# Changing a helical minibinder against a heme oxygenase

The starting design is an 84-residue minibinder that lays its third and fourth helices against the heme oxygenase of Seongchinamella unica. All structures and binding effects here are computed, not measured.

Target sequence: MDGMTVDTNAVSHSQQLRAALATSGLPLTLMYSEFWGNDRVGELVVPFLVLMHQVVRASVPLMEAASAKAAETAPRDPLAARLQAYMDAHIEEERHHDTWIMEDLESAGLDRDSLLAQTPDSQVAALVGAQYYWIYHHHPIALLGYIRLLEGKPPSAGHIERLRQVSGLPESTFRTYQLHGELDPDHLQEFDTLLDALDLNQEQFELVRQSAVYTAHQLANCLGTLIKRNSE

Starting design: GKLSQDEIRDEIKARFGIPDSTAEQIQVWLKKVFKDNGNDKMDDEFILEIAEKVLDILNLVPASQLDAELDILLNTLKSKGIIQ

A model of the two together, with the target as the first chain:
Amino acid sequence: MDGMTVDTNAVSHSQQLRAALATSGLPLTLMYSEFWGNDRVGELVVPFLVLMHQVVRASVPLMEAASAKAAETAPRDPLAARLQAYMDAHIEEERHHDTWIMEDLESAGLDRDSLLAQTPDSQVAALVGAQYYWIYHHHPIALLGYIRLLEGKPPSAGHIERLRQVSGLPESTFRTYQLHGELDPDHLQEFDTLLDALDLNQEQFELVRQSAVYTAHQLANCLGTLIKRNSE
Amino acid sequence: GKLSQDEIRDEIKARFGIPDSTAEQIQVWLKKVFKDNGNDKMDDEFILEIAEKVLDILNLVPASQLDAELDILLNTLKSKGIIQ
């Protein structure tokens, strides 16, 4: 049934990635459930924003690295050329998200210089470091897996409202998540469109899938550690 | 905020823009998994997120593999102590 593999119902790469995350991404879903359902979730808001800032501030540098690596082969490789163009455009869309989270933290009373001086946990370093390893030692396409997780589903309005009510923090602290978040549905649709247009071979797609699953697992680990550390 | 079973089904349909028959299929799976295992720790947003994962499996996994993929989801929930 060779014609059935190209059926419009055939599973595209973006759909294959979505299916993979339905099962392999479940640990991250469970950690978010633990976070949102935590009786002391109001006390977790600031630690959570600090963690998100530490992760998100790496996004533009990572995309810059991936773009530069793709540029090395772009004249001869249409895949690399498309990857470079996507990264360059996406950098501009992401350029200020870390700054926005920092401003949210400042509105909660936190000191910018103190936050920037903190050494991120090794789990954050592992999450980011794996992407640099794949970019430099294998293929910059791997970063699409990381981006897929960061363009994921936003927190619900109900979860955000509960955080506001129980935390006592200013409304401005929740601005980034209220306005768009890195979770904008248009960004996820743009990602899916790109991934499907790249026409990756099986090995290339498996690298993206592996990168996405790893990112989901490392985010789950980071969130799990955050919850445990703040539950003493 | 706790949604009834009918409200969960309606929310699945509305949130994911799917036919009644698909929403009912997902609701039946959720009801079997969570009601039979007696876990009431979960809020509605978690249930709806699991519903989305079930939908993704139903839409994107070949019919011959559906039971195996749904079992992976179920076994992960068991291994994390969410259900028995």

The binder mainly covers the target's helical stretch from Gln15 to Ser33. Helix 3 runs along it, with Phe46 near the target's Ser33 and Leu60 near its Gln15, and forms salt bridges to the target's Arg18 and Lys153. Helix 4 meets the target's Thr23, Leu26 and Leu30. Each step changes the working design, the best one so far.

## Step 1: Glu49→Leu + Asp56→Asn

The binder's Glu49 packs against and hydrogen-bonds to the target's Thr29, while Asp56 forms a salt bridge with the target's Arg18. Changing both is predicted to weaken binding sharply, and no reliable pose emerges. Leucine cannot hydrogen-bond through its side chain and asparagine has no charge, so either loss could be responsible.

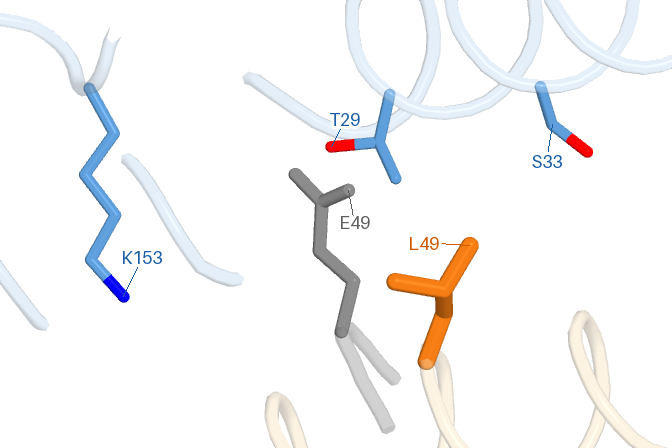
Glu49→Leu near the target's Thr29, Ser33 and Lys153, with the old side chain gray, the new one orange and target residues blue. These views use one predicted model apiece and draw its polar contacts as dashes; the text goes by what most predictions agree on, which may be fewer bonds.

## Step 2: Lys53→Met + Leu73→Asn

The binder's Lys53 lies across the target's Ala22, Leu26 and Thr29, hydrogen-bonding to the last, and Leu73 also touches Leu26. The pair is expected to weaken the complex greatly. The binder's placement becomes uncertain, perhaps because one change removes an amine and the other puts a polar group against a leucine.

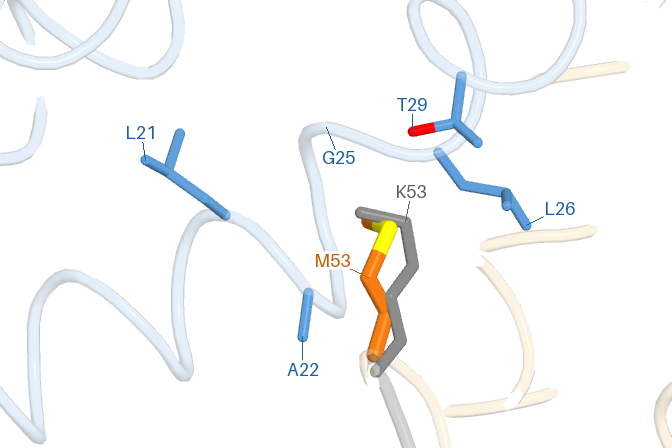
Lys53→Met with the target's Ala22, Leu26 and Thr29.

## Step 3: Phe46→Leu

The binder's Phe46 rests on the target's Thr29, Leu30 and Ser33. With leucine here, predicted binding appears greatly enhanced, and this becomes the working design.

Leu46 keeps Leu30 and Ser33 but lets go of Thr29. Elsewhere, the binder's Ile57 gains contact with the target's Thr23, and Asp43 loses its hydrogen bond to the target's His159. The smaller, still hydrophobic side chain may let helix 3 settle better along the target.

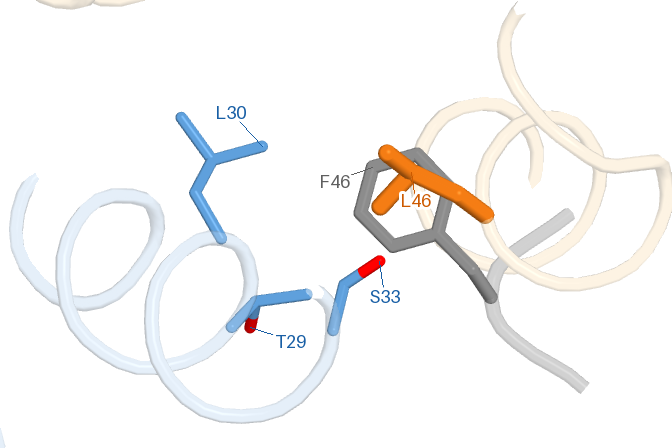
Phe46→Leu with the target's Thr29, Leu30 and Ser33.

## Step 4: Glu49→Tyr + Ile50→Val

The binder's Glu49 now packs against the target's Thr29, and Ile50 only grazes the target's Leu26. Predicted affinity falls far below that of the working design, with no dependable pose. A bulky ring could crowd Thr29, or the shorter valine could loosen nearby packing.

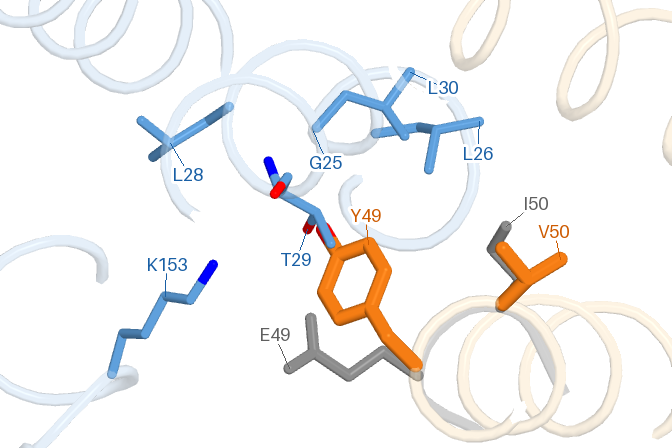
Glu49→Tyr + Ile50→Val, laid onto the earlier pose, near the target's Leu26, Thr29 and Lys153.

## Step 5: Leu60→His + Glu69→Thr

The binder's Leu60 covers the target's Gln15, Arg18 and Ala19, and Glu69 in the working design hydrogen-bonds to the target's Thr23. Set against that design, the variant's modelled binding is far inferior and its position unresolved. Histidine is more polar than leucine, and threonine may be too short to reach Thr23.

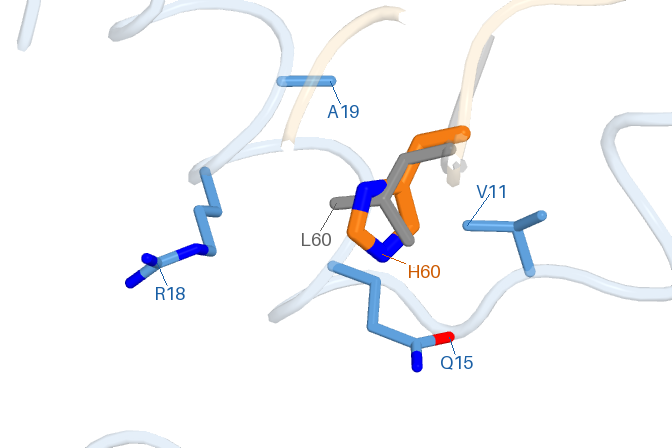
Leu60→His, laid onto the earlier pose, with the target's Gln15, Arg18 and Ala19.

## Step 6: Lys53→Val + Asp56→Gln

The binder's Lys53 spans the target's Ala22, Leu26 and Thr29, and Asp56 pairs with the target's Arg18. These changes weaken predicted binding severely and leave no trustworthy pose. Valine lacks lysine's reach and glutamine cannot form the salt bridge, though their effects cannot be separated.

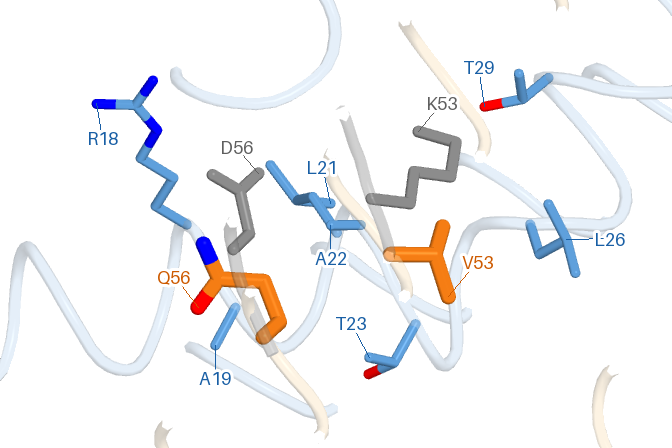
Lys53→Val + Asp56→Gln with the target's Arg18, Ala22, Leu26 and Thr29.

## Step 7: Leu73→Asn

The binder's Leu73, which packs against the target's Leu26, now changes alone. Asparagine is expected to weaken the complex greatly, and the binder finds no clear position. Burying an amide against Leu26 probably costs hydration without restoring the hydrophobic contact.

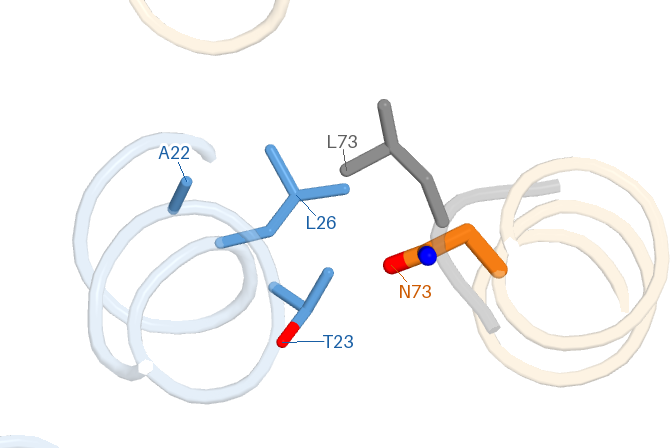
Leu73→Asn, laid onto the earlier pose, with the target's Ala22, Thr23 and Leu26.

## Step 8: Lys53→Met

The other change from step 2 replaces the binder's Lys53, which touches the target's Ala22, Leu26 and Thr29. With methionine, computed binding appears greatly diminished and the pose uncertain. Methionine offers a similarly long, flexible chain, which suggests that lysine's charged tip and its hydrogen bond to Thr29 matter.

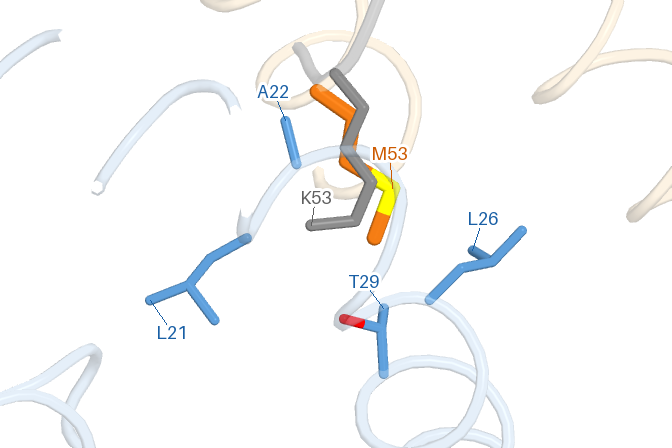
Lys53→Met with the target's Leu21, Ala22, Leu26 and Thr29.

## Step 9: Ile72→Glu + Leu73→Phe

The binder's Ile72 touches the target's Thr23, and Leu73 touches its Leu26. Predicted affinity drops far below the working design's, without a credible pose. Phenylalanine stays hydrophobic but may fit poorly, while glutamate adds a charge at the interface edge. Either could account for the loss.

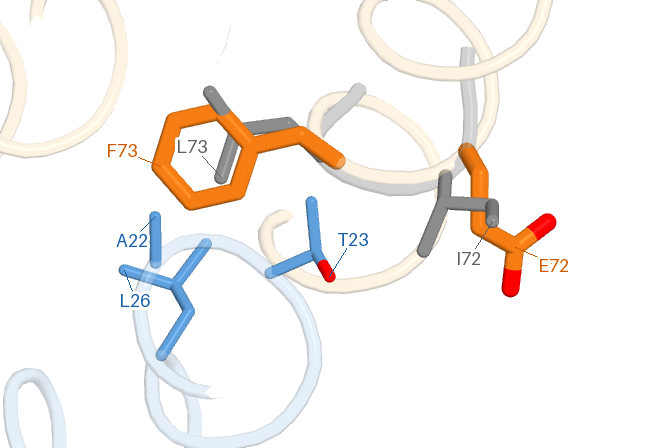
Ile72→Glu + Leu73→Phe, laid onto the earlier pose, with the target's Thr23 and Leu26.

## Step 10: Leu73→Gln

Glutamine replaces the binder's Leu73 opposite the target's Leu26. Beside the working design, its predicted binding is far poorer, and no firm placement emerges. A longer amide fares like asparagine, pointing to polarity as the likely problem.

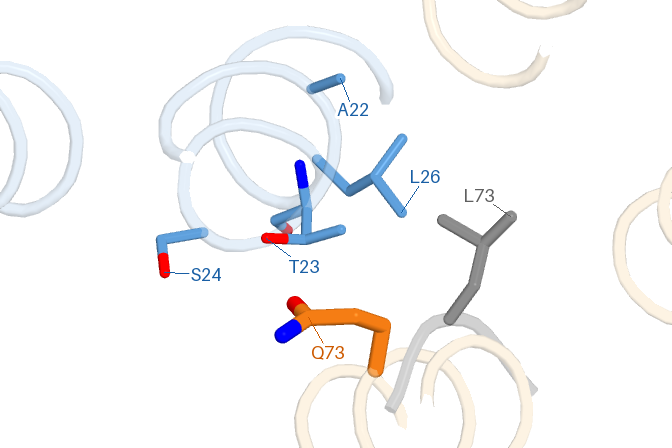
Leu73→Gln with the target's Ala22, Thr23 and Leu26.

## Step 11: Leu46→Gln + Leu73→Tyr

The binder's Leu46 contacts the target's Leu30 and Ser33, and Leu73 contacts its Leu26. The changes are predicted to weaken binding heavily, leaving the pose undetermined. Both bring polar groups toward target leucines, and tyrosine also adds bulk, so the cause is ambiguous.

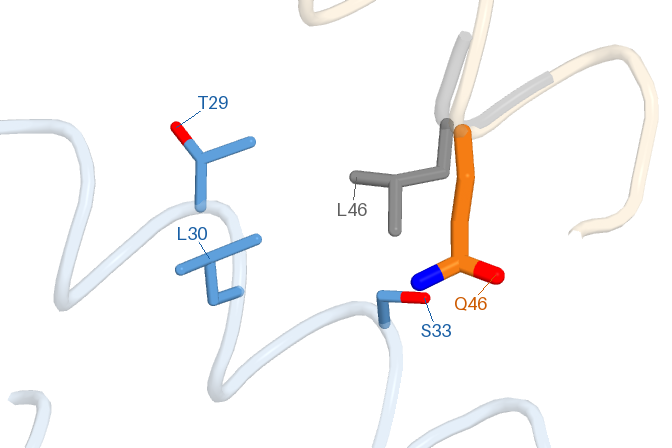
Leu46→Gln, laid onto the earlier pose, with the target's Thr29, Leu30 and Ser33.

## Step 12: Ile72→Asp

The binder's Ile72 sits against the target's Thr23. Aspartate here is expected to weaken the complex substantially.

The binder still docks, but Asp72 hardly reaches Thr23. A new salt bridge between the binder's Glu49 and the target's Lys153 does not compensate. Lost packing may contribute, as may aspartate's poor helix-forming tendency.

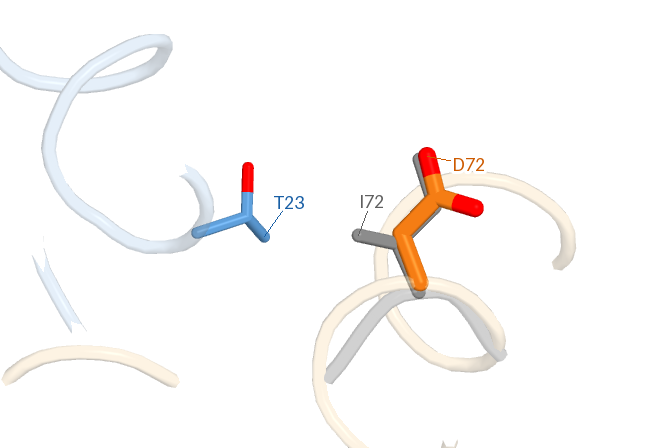
Ile72→Asp beside the target's Thr23.

## Step 13: Leu46→Val + Glu52→Asp

The binder's Leu46 meets the target's Leu30 and Ser33, while Glu52 forms a salt bridge with the target's Arg18. With both shortened, modelled binding appears much diminished, and no convincing pose remains. Each change preserves chemical character, so reach or helix stability may be at fault.

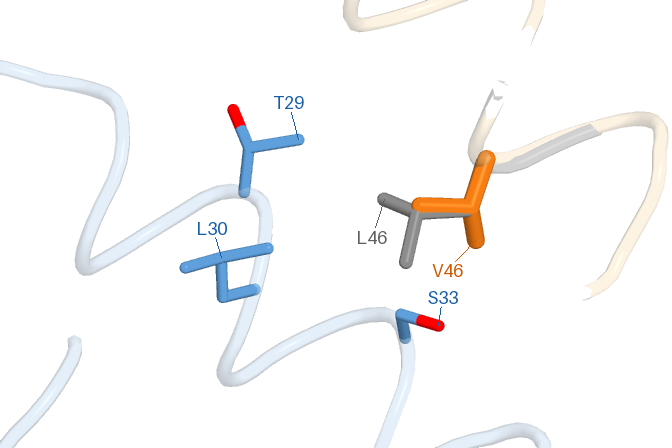
Leu46→Val, laid onto the earlier pose, with the target's Thr29, Leu30 and Ser33.

## Step 14: Glu69→Ile

The binder's Glu69 hydrogen-bonds to the target's Thr23. Isoleucine leaves predicted affinity far below the working design's and the placement in doubt. It cannot make that bond. Together with the threonine in step 5, this suggests a preference for a long polar side chain.

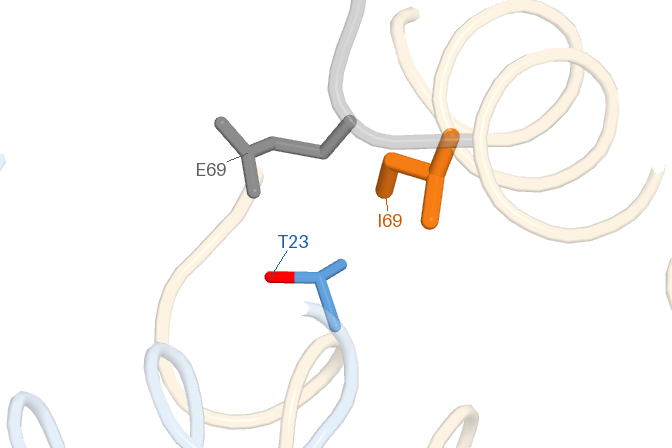
Glu69→Ile, laid onto the earlier pose, beside the target's Thr23.

## Step 15: Glu52→Lys + Leu77→Lys

The binder's Glu52 pairs with the target's Arg18, and Leu77 packs against both Leu26 and Leu30 of the target. The variant's computed binding is far inferior to the working design's, with no settled pose. One lysine could repel Arg18, and the other could bury a charge between leucines.

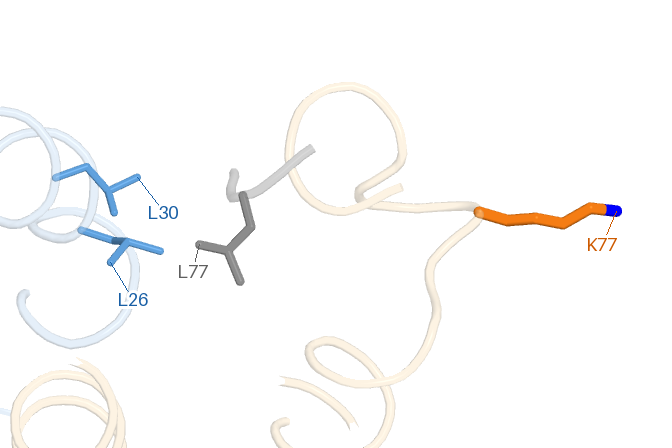
Leu77→Lys, laid onto the earlier pose, with the target's Leu26 and Leu30.

## Step 16: Gln5→Pro + Ala14→Glu

The binder's Gln5 and Ala14 lie in helix 1, and neither touches the target consistently. Together the changes strengthen predicted binding, and both join Leu46 in the working design.

The new residues also make no steady target contact, but the binder's Ile50 now packs against the target's Leu26, and Ile57 reaches its Ala22. Proline often suits the start of a helix, so the effect may pass through the fold. The contacts do not show how, or which change matters.

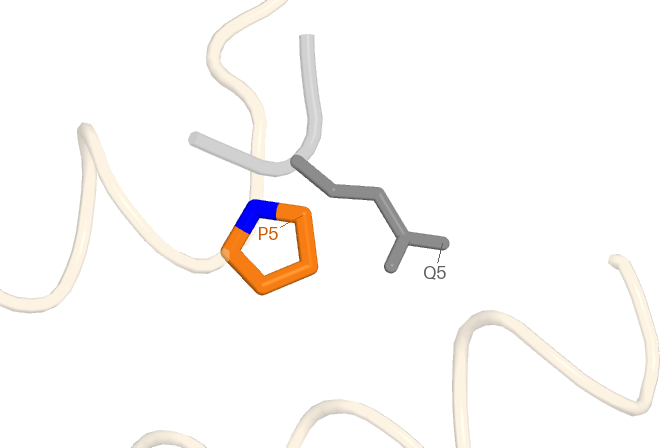
Gln5→Pro, with no target residue close enough to draw.

## Step 17: Leu46→Ile + Leu73→Asn

The binder's Leu46 touches the target's Leu30 and Ser33, and Leu73 now touches its Thr23 as well as Leu26. The pair is expected to weaken the complex greatly and yields no reliable pose. Asn73 alone had that effect in step 7, so little can be inferred about Ile46.

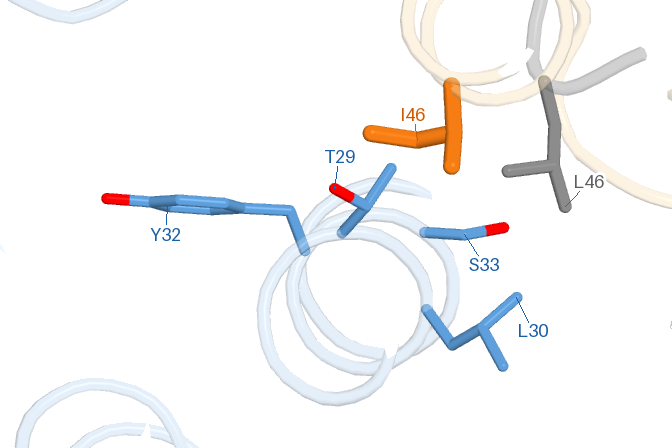
Leu46→Ile with the target's Thr29, Leu30 and Ser33.

## Step 18: Leu60→Phe + Lys80→Leu

The binder's Leu60 covers the target's Gln15, Arg18 and Ala19, and Lys80 rests on its Leu30. With these changes, predicted binding appears greatly reduced.

Leu80 extends its packing to the target's Leu26 and Pro27, while Phe60 loses Ala19. The binder's Ile50 and Lys53 both lose Leu26, and Lys53 also loses its hydrogen bond to Thr29. Either change may shift helix 3, trading central contacts for peripheral ones.

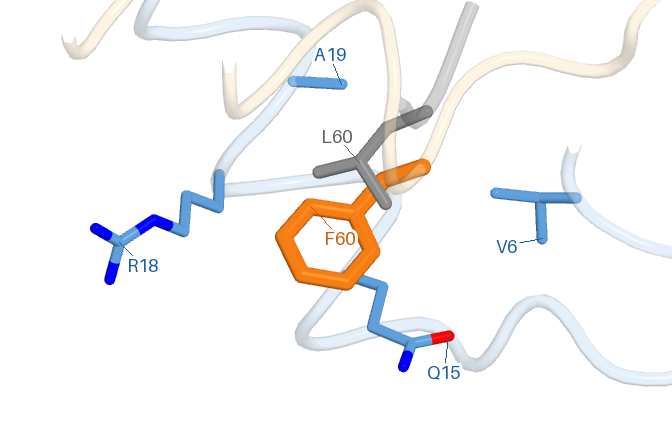
Leu60→Phe with the target's Gln15, Arg18 and Ala19.

## The final design

The best design comes from step 16 and carries Gln5→Pro + Ala14→Glu + Phe46→Leu. It is predicted to bind far better than the start, with a confidently modelled interface.

Final design: GKLSPDEIRDEIKERFGIPDSTAEQIQVWLKKVFKDNGNDKMDDELILEIAEKVLDILNLVPASQLDAELDILLNTLKSKGIIQ

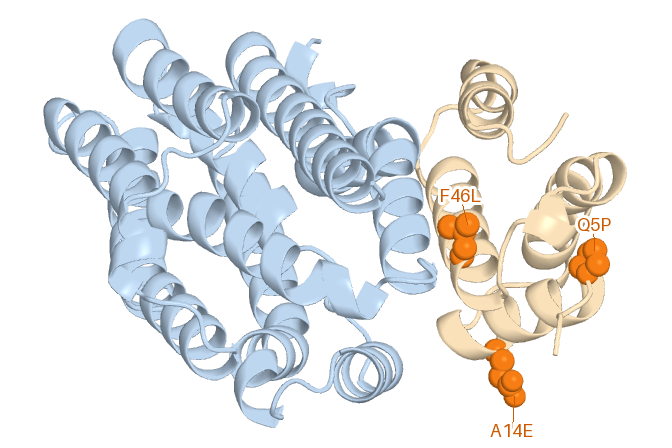
The whole final complex, with the target pale blue, the binder pale orange and the changed side chains as orange spheres.

## What this target wants

The predictions favor aliphatic packing over the target's Leu26 and Leu30, supplied by the binder's Leu46, Ile50, Leu73, Leu77 and Ile82, with Ile57 and Leu60 continuing along the target helix. The clearest preferences are for leucine over phenylalanine at 46 and over polar amides at 73.

Around this patch, they favor long polar side chains: the binder's Lys53 bonding to the target's Thr29, and Glu69 to its Thr23. The final design also pairs Glu52 and Asp56 with the target's Arg18, and Glu49 with its Lys153. These acids look worth keeping, although they were only changed in pairs with other residues.

The changes to avoid, by these predictions, are removing the polar tips at 53 or 69, placing an amide at 73, and putting aspartate at 72. Added aromatic bulk at 49, 60 or 73 also looks unfavorable, though it was never tested alone.